# Designing a minibinder for an archaeal SUI1 homolog

How does a helical protein grip a sheet where greasy side chains lie among lysines, arginines and backbone polar groups? It has to cover the nonpolar surface without stranding groups that would otherwise bond to water. That is the problem posed by this site on the protein translation factor SUI1 homolog from Nitrososphaeria.

Target: MLKRLDEDDVKITVQLDVIKRGKRVTTIKGFTNEEQIASTAHELKKSIGTGGTYKNGIIVLQGDHRSKVTDFLLSKGFDKDAIEVI

Starting binder, 94 residues: PSKEEVGREAKALARKILAESGSTSPIDLLLVDQVEDMANAAVNAKENPAEAAKYDGDTLESFFELFRYLFVDPGEELEEVDELESQIRWLSSQ

This is the structural model for those sequences.
Amino acid sequence: MLKRLDEDDVKITVQLDVIKRGKRVTTIKGFTNEEQIASTAHELKKSIGTGGTYKNGIIVLQGDHRSKVTDFLLSKGFDKDAIEVI
Amino acid sequence: PSKEEVGREAKALARKILAESGSTSPIDLLLVDQVEDMANAAVNAKENPAEAAKYDGDTLESFFELFRYLFVDPGEELEEVDELESQIRWLSSQ
């Protein structure tokens, strides 16, 4: 299976967003494969134990889970240099 | 409201709640749009499990937990949200 050789230096961005009413969400951007996005969102919700959704290539998780998401991505083989945490 | 209409009603309620809160971010707008799709998936999950699986196959409880987290503060009482919940639960059982 291909290891991943991205021509555009696509990075996965893991970001804390504060939305209306002061709510905190963790957003994850950078995936281009819809099946990968869906499976990743599903796995993250279960492993972290939080609610969430995905739309338009963005995964949104309830709360600030940047550390746990980063650990998850590393465990899936993503390069540390391909993960940006904001 | 019918199953066809409830998603639009859920979106409208989410927009009304956000309008009362002031400024709006791109993530807020994305989530308002998502409310419609999730409500439609929830009320049609028995008839269209493939569409429900697009949203990780969530049950009605998962939808309401997310909705309330995003649009309802702790201790806040919004009868419109309770009424929407009752409507969606009833529609889903049909």

All structures here, and all verdicts on binding, are computed rather than measured. Each variant is built on and compared with the template, the best design so far.

## Q34E

Is the effect of Q34E on affinity positive, negative or null? Strongly positive, by prediction, and this variant becomes the template. In helix 2, glutamate keeps the hydrogen bond to target T53 but gives up glutamine's contacts with target K55 and the Y54 backbone. The binder's K54 now packs against target Y54 and bonds to its backbone. Negative charge may suit this basic surface, though no new salt bridge appears.

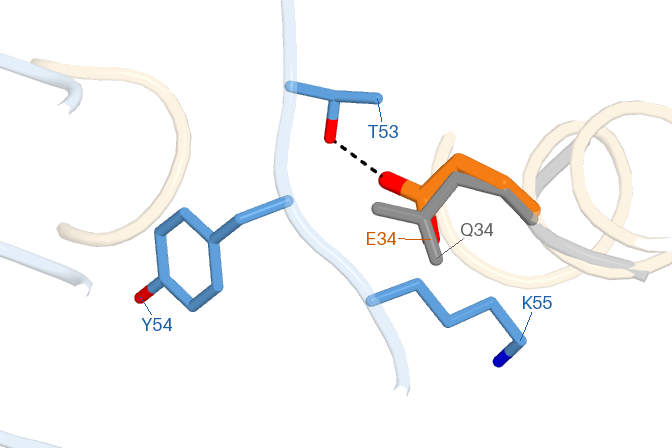
Q34E beside target T53, Y54 and K55, with the old side chain gray, the new one orange and target residues blue. These views use one predicted model apiece and draw its polar contacts as dashes; the discussion ignores those that don't recur across predictions.

## E65A/L70I

Does E65A/L70I improve binding? No, it is a predicted regression. Both swaps alter helix 4 residues that only graze the target. Isoleucine settles against target I19, while alanine removes a charge near target Q62. The contacts do not explain the decline.

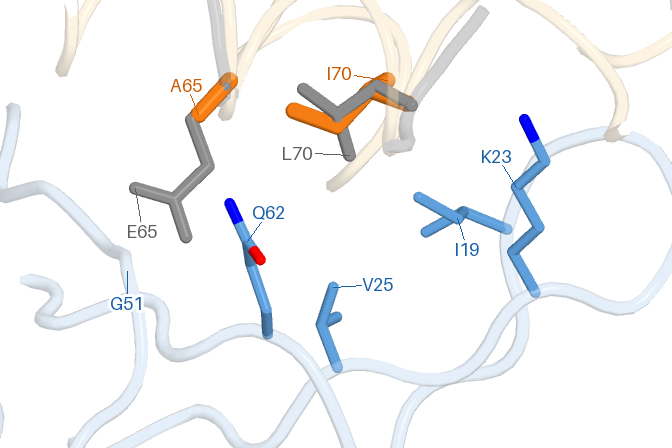
L70I and E65A with target I19, K23, V25, G51 and Q62.

## E34R/Y69H

What does E34R/Y69H do to complex formation? It is predicted to be heavily disfavoured, with no reliable bound structure. Arginine reverses the charge beside target T53, near K55. Histidine replaces a helix 4 tyrosine that lies against target R24 and Q62 and bonds to the backbone of R24 and G63. Either swap could be responsible.

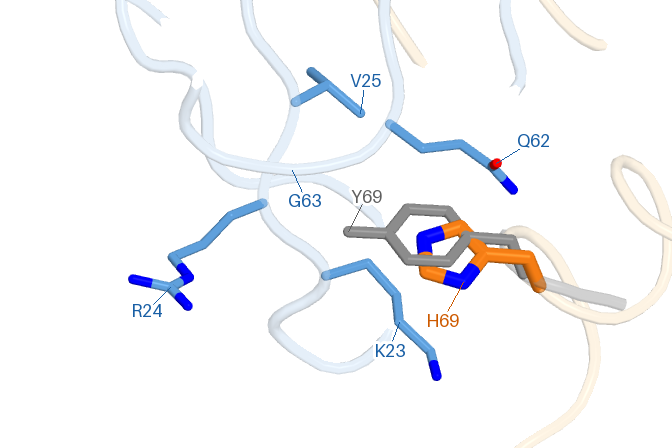
Y69H with target K23, R24, V25, Q62 and G63.

## D33E

Weaker or stronger: the binder with D33E? Neither, in the model, so the template stays. Both acids rest against target K55 from helix 2, and the extra methylene seems to matter little.

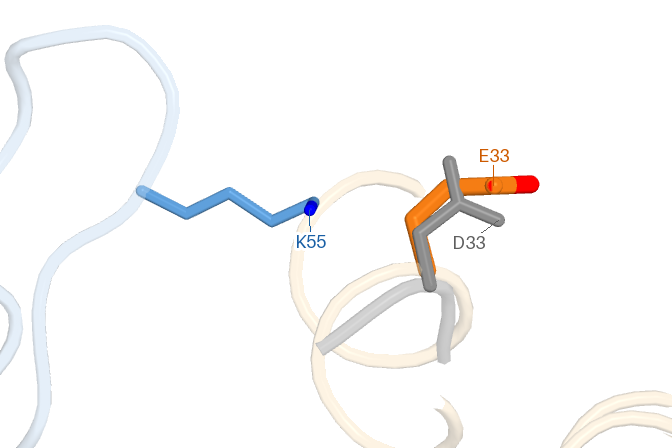
D33E beside target K55.

## I17L/E65D

Is I17L/E65D a stronger binder? No, it is predicted to be weaker. In helix 1, residue 17 goes from brushing target R21 to bonding with target K20 through its backbone. The shortened acid at 65 remains peripheral. The binder's E76 loses its salt bridge to target R21, a possible cost that cannot be assigned to either swap.

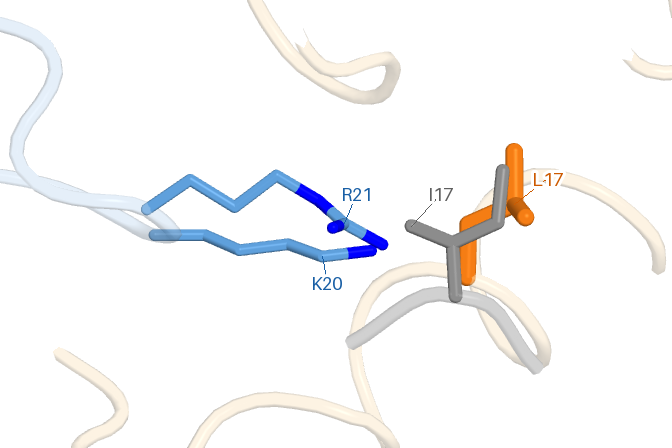
I17L near target K20 and R21.

## S23D/Y69Q

Does S23D/Y69Q raise affinity, lower it or leave it alone? The computed affinity falls. Loop residue 23 gains a backbone hydrogen bond to target K20. Glutamine at 69 still reaches target K23 and Q62, but loses tyrosine's packing on R24 and its bonds to the target backbone. That loss is a plausible, unisolated cause.

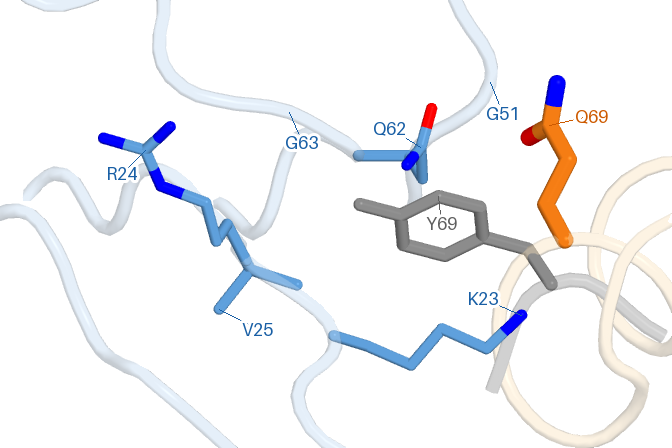
Y69Q with target K23, R24, Q62 and G63.

## L66A

Is L66A an improvement? No, predicted binding is far worse. This helix 4 leucine covers target T53 and Q62, whereas alanine scarcely reaches Q62. The methyl group probably leaves a gap against the sheet.

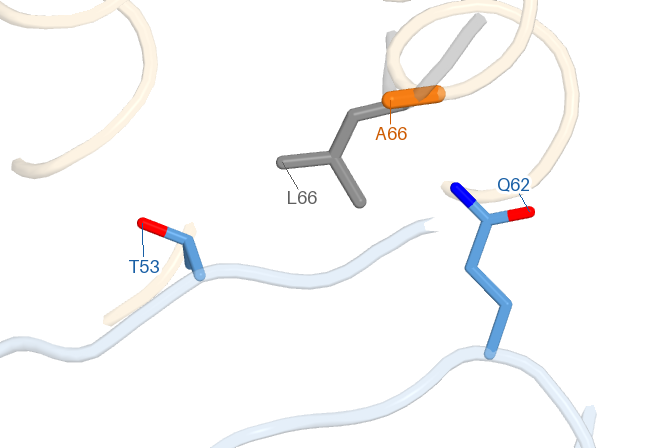
L66A with target T53 and Q62.

## V72E

How does complex formation fare with V72E? It is predicted to be disfavoured. This loop residue bonds to target K23 through its backbone both before and after, and glutamate forms no salt bridge. The contacts leave the decline unexplained.

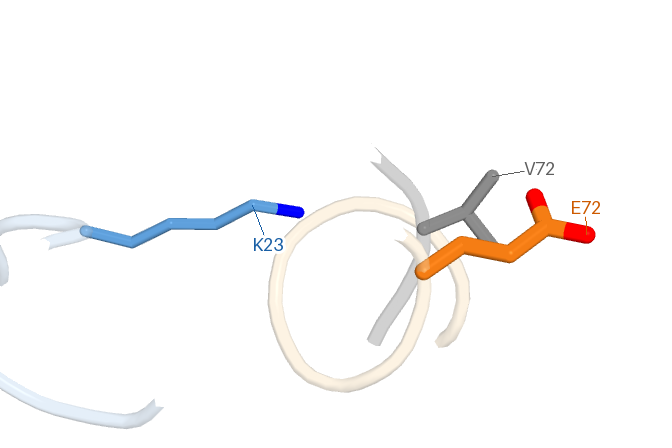
V72E beside target K23.

## L30E/K54L/Y69E

Weaker or stronger with L30E/K54L/Y69E? Much weaker, by prediction, and no convincing complex emerges. Acids replace the helix 2 leucine lying on target K55 and I58 and the tyrosine lying on target R24 and Q62. Leucine at 54 cannot make lysine's bond to the target Y54 backbone. Added negative charge apparently does not compensate for these combined losses.

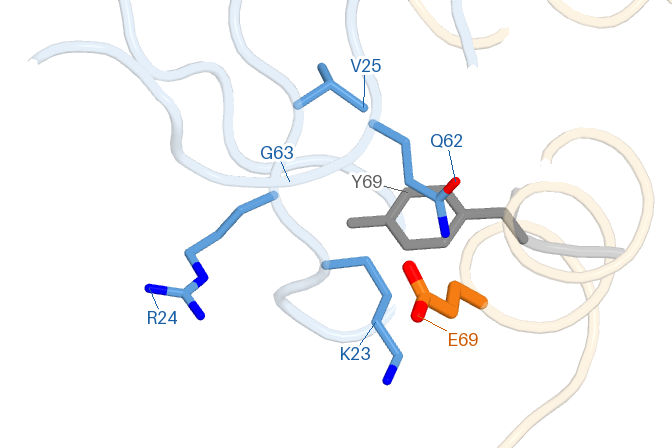
Y69E with target K23, R24, V25, Q62 and G63.

## L30R/E76D

Does L30R/E76D bind more strongly? No, the model has it far weaker and cannot place it reliably. Arginine brings positive charge to where leucine meets target K55 and I58, which may cause repulsion. The shorter loop acid at 76 may also struggle to keep its salt bridge to target R21.

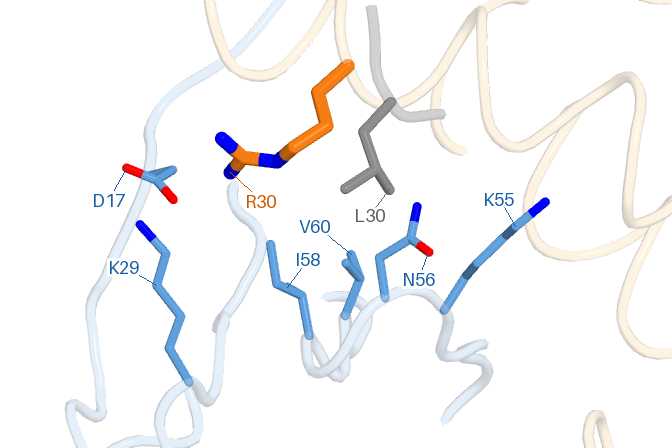
L30R with target D17, K29, K55, N56, I58 and V60.

## L30E/L31F

Is the effect of L30E/L31F positive, negative or null? Sharply negative in the prediction, with no dependable binding geometry. Glutamate would sit against nonpolar target I58, and phenylalanine may crowd target V60, where the binder's L31 rests. Their contributions cannot be separated.

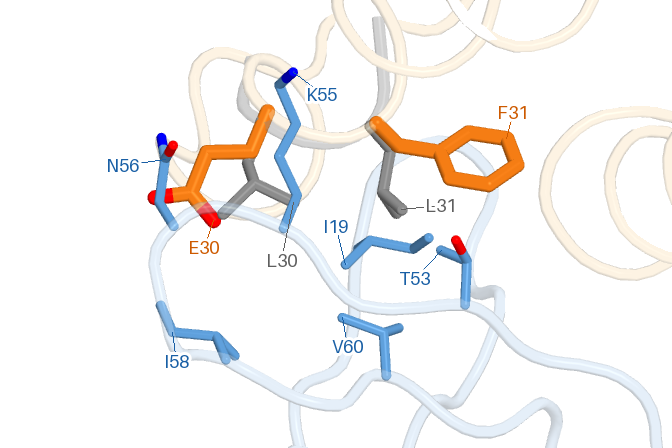
L31F and L30E, the variant laid onto the earlier design's pose, with target I19, T53, K55, I58 and V60.

## K54T

Does K54T represent an improvement? No, it is a large predicted regression. The helix 3 lysine packs on target Y54 and bonds to its backbone, while threonine only skims target H42. Threonine is probably too short to replace those contacts.

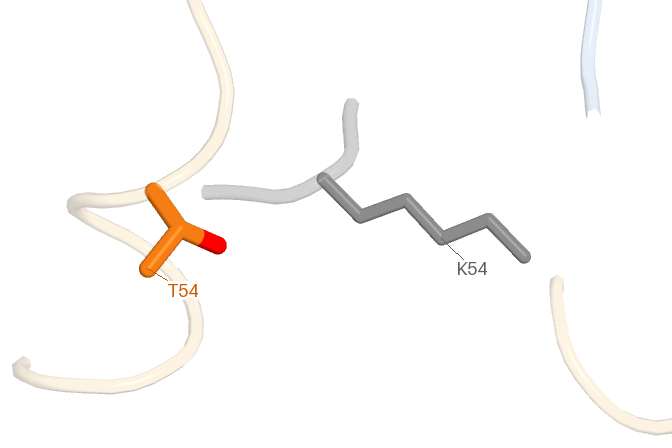
K54T, the old binder laid onto the new pose, with no target residue close enough to draw.

## L31H

What happens to complex formation with L31H? It is predicted to be strongly disfavoured, leaving no credible bound arrangement. Leucine offers target V60 a nonpolar partner, and burying a polar imidazole there is likely costly.

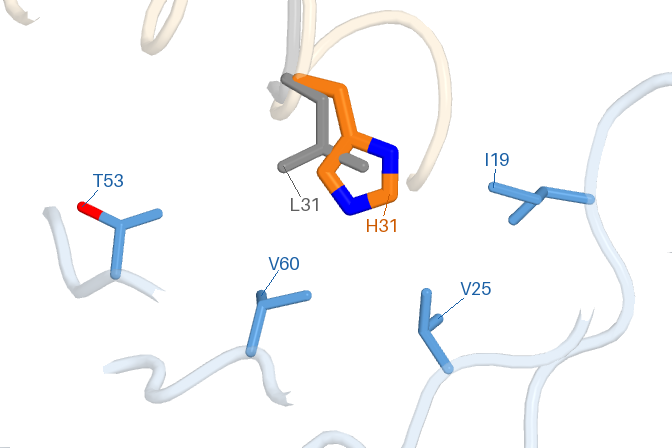
L31H with target I19, V25, T53 and V60.

## K46P/L70F

Weaker or stronger: the binder with K46P/L70F? Stronger, as modelled, and both swaps enter the template. Residue 46, in helix 2, has no lasting target contact either way. Phenylalanine at 70 packs on target I19, T53 and V60, where leucine makes only glancing contact. Better nonpolar coverage may help, but proline could also act through the binder's shape.

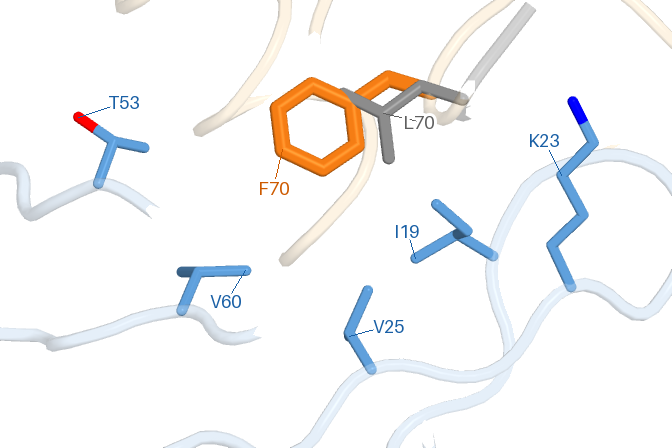
L70F with target I19, K23, V25, T53 and V60.

## S62G

Is S62G a stronger binder? No, it is expected to be weaker. Neither residue holds a steady target contact, yet the binder's E65 slips off target Q62 and its F70 off target I19. Glycine may loosen helix 4, which carries all these binder positions.

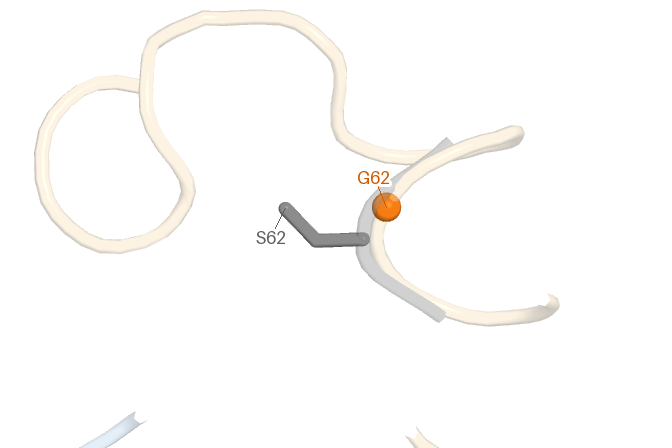
S62G, with no target residue close enough to draw.

## D33E/E34Q/F70A

Is the effect of D33E/E34Q/F70A on affinity positive, negative or null? Positive, by prediction, and all three swaps are kept. E33 packs on target K55, and Q34 regains its bond to the target Y54 backbone while keeping the one to T53. Alanine gives up the ring's packing, but the binder's S62 now bonds to the backbone of target G52 and its I27 reaches target V25.

Removing the ring may let helix 4 reseat, though no swap is isolated here. D33E alone was neutral earlier, and glutamate once beat glutamine at 34, so these preferences seem to depend on context.

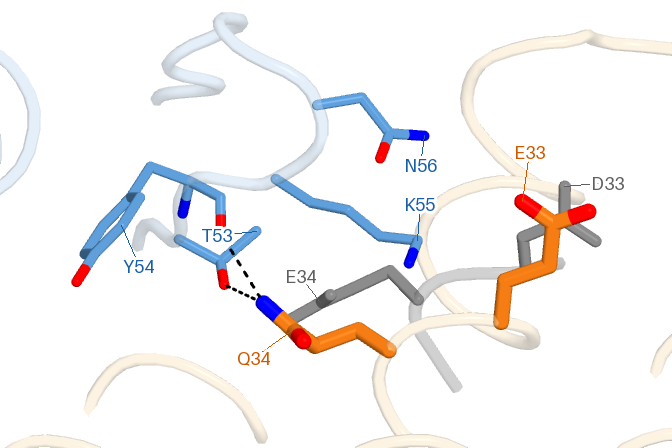
E34Q and D33E with target T53, Y54, K55 and N56.

## What the target asks for

This last variant is the best overall, with a confidently modelled interface and predicted binding far better than at the start. Its net changes are D33E, K46P and L70A.

Final binder: PSKEEVGREAKALARKILAESGSTSPIDLLLVEQVEDMANAAVNAPENPAEAAKYDGDTLESFFELFRYAFVDPGEELEEVDELESQIRWLSSQ

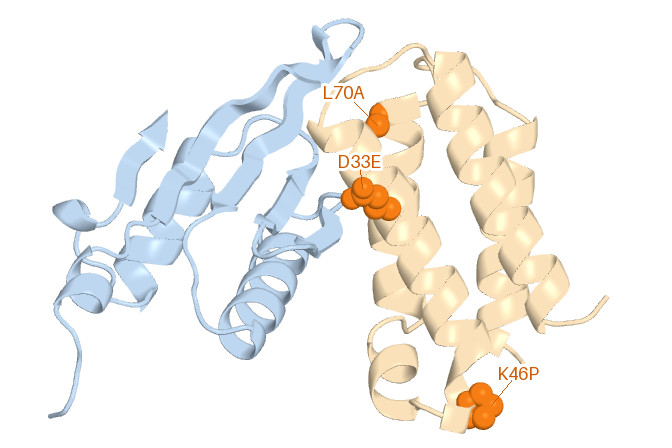
The final complex, target pale blue and binder pale orange, with side chains that differ from the start as orange spheres.

The predictions favor nonpolar binder side chains against the sheet: I27 on target I19 and V25, L30 on target I58 and V60, F63 on target T53, and L66 across target G51, G52, V60 and Q62. Around these, they favor binder Y69 along target K23, R24 and Q62, glutamine or glutamate at 34 bonding to target T53, and serine at 62, which bonds to the target G52 backbone. At the rim, binder D37 and D73 pair with target K55 and R21. Position 70 can be large or small, depending on its surroundings.

Single swaps argue against shrinking binder L66, putting glycine at 62 or adding an acid at 72. They also argue against histidine at 31 and threonine at 54, although L31 and K54 are not among the final design's main contacts. Charging L30 or replacing Y69 always fares badly in the predictions, but only ever alongside other swaps, so that warning is less certain.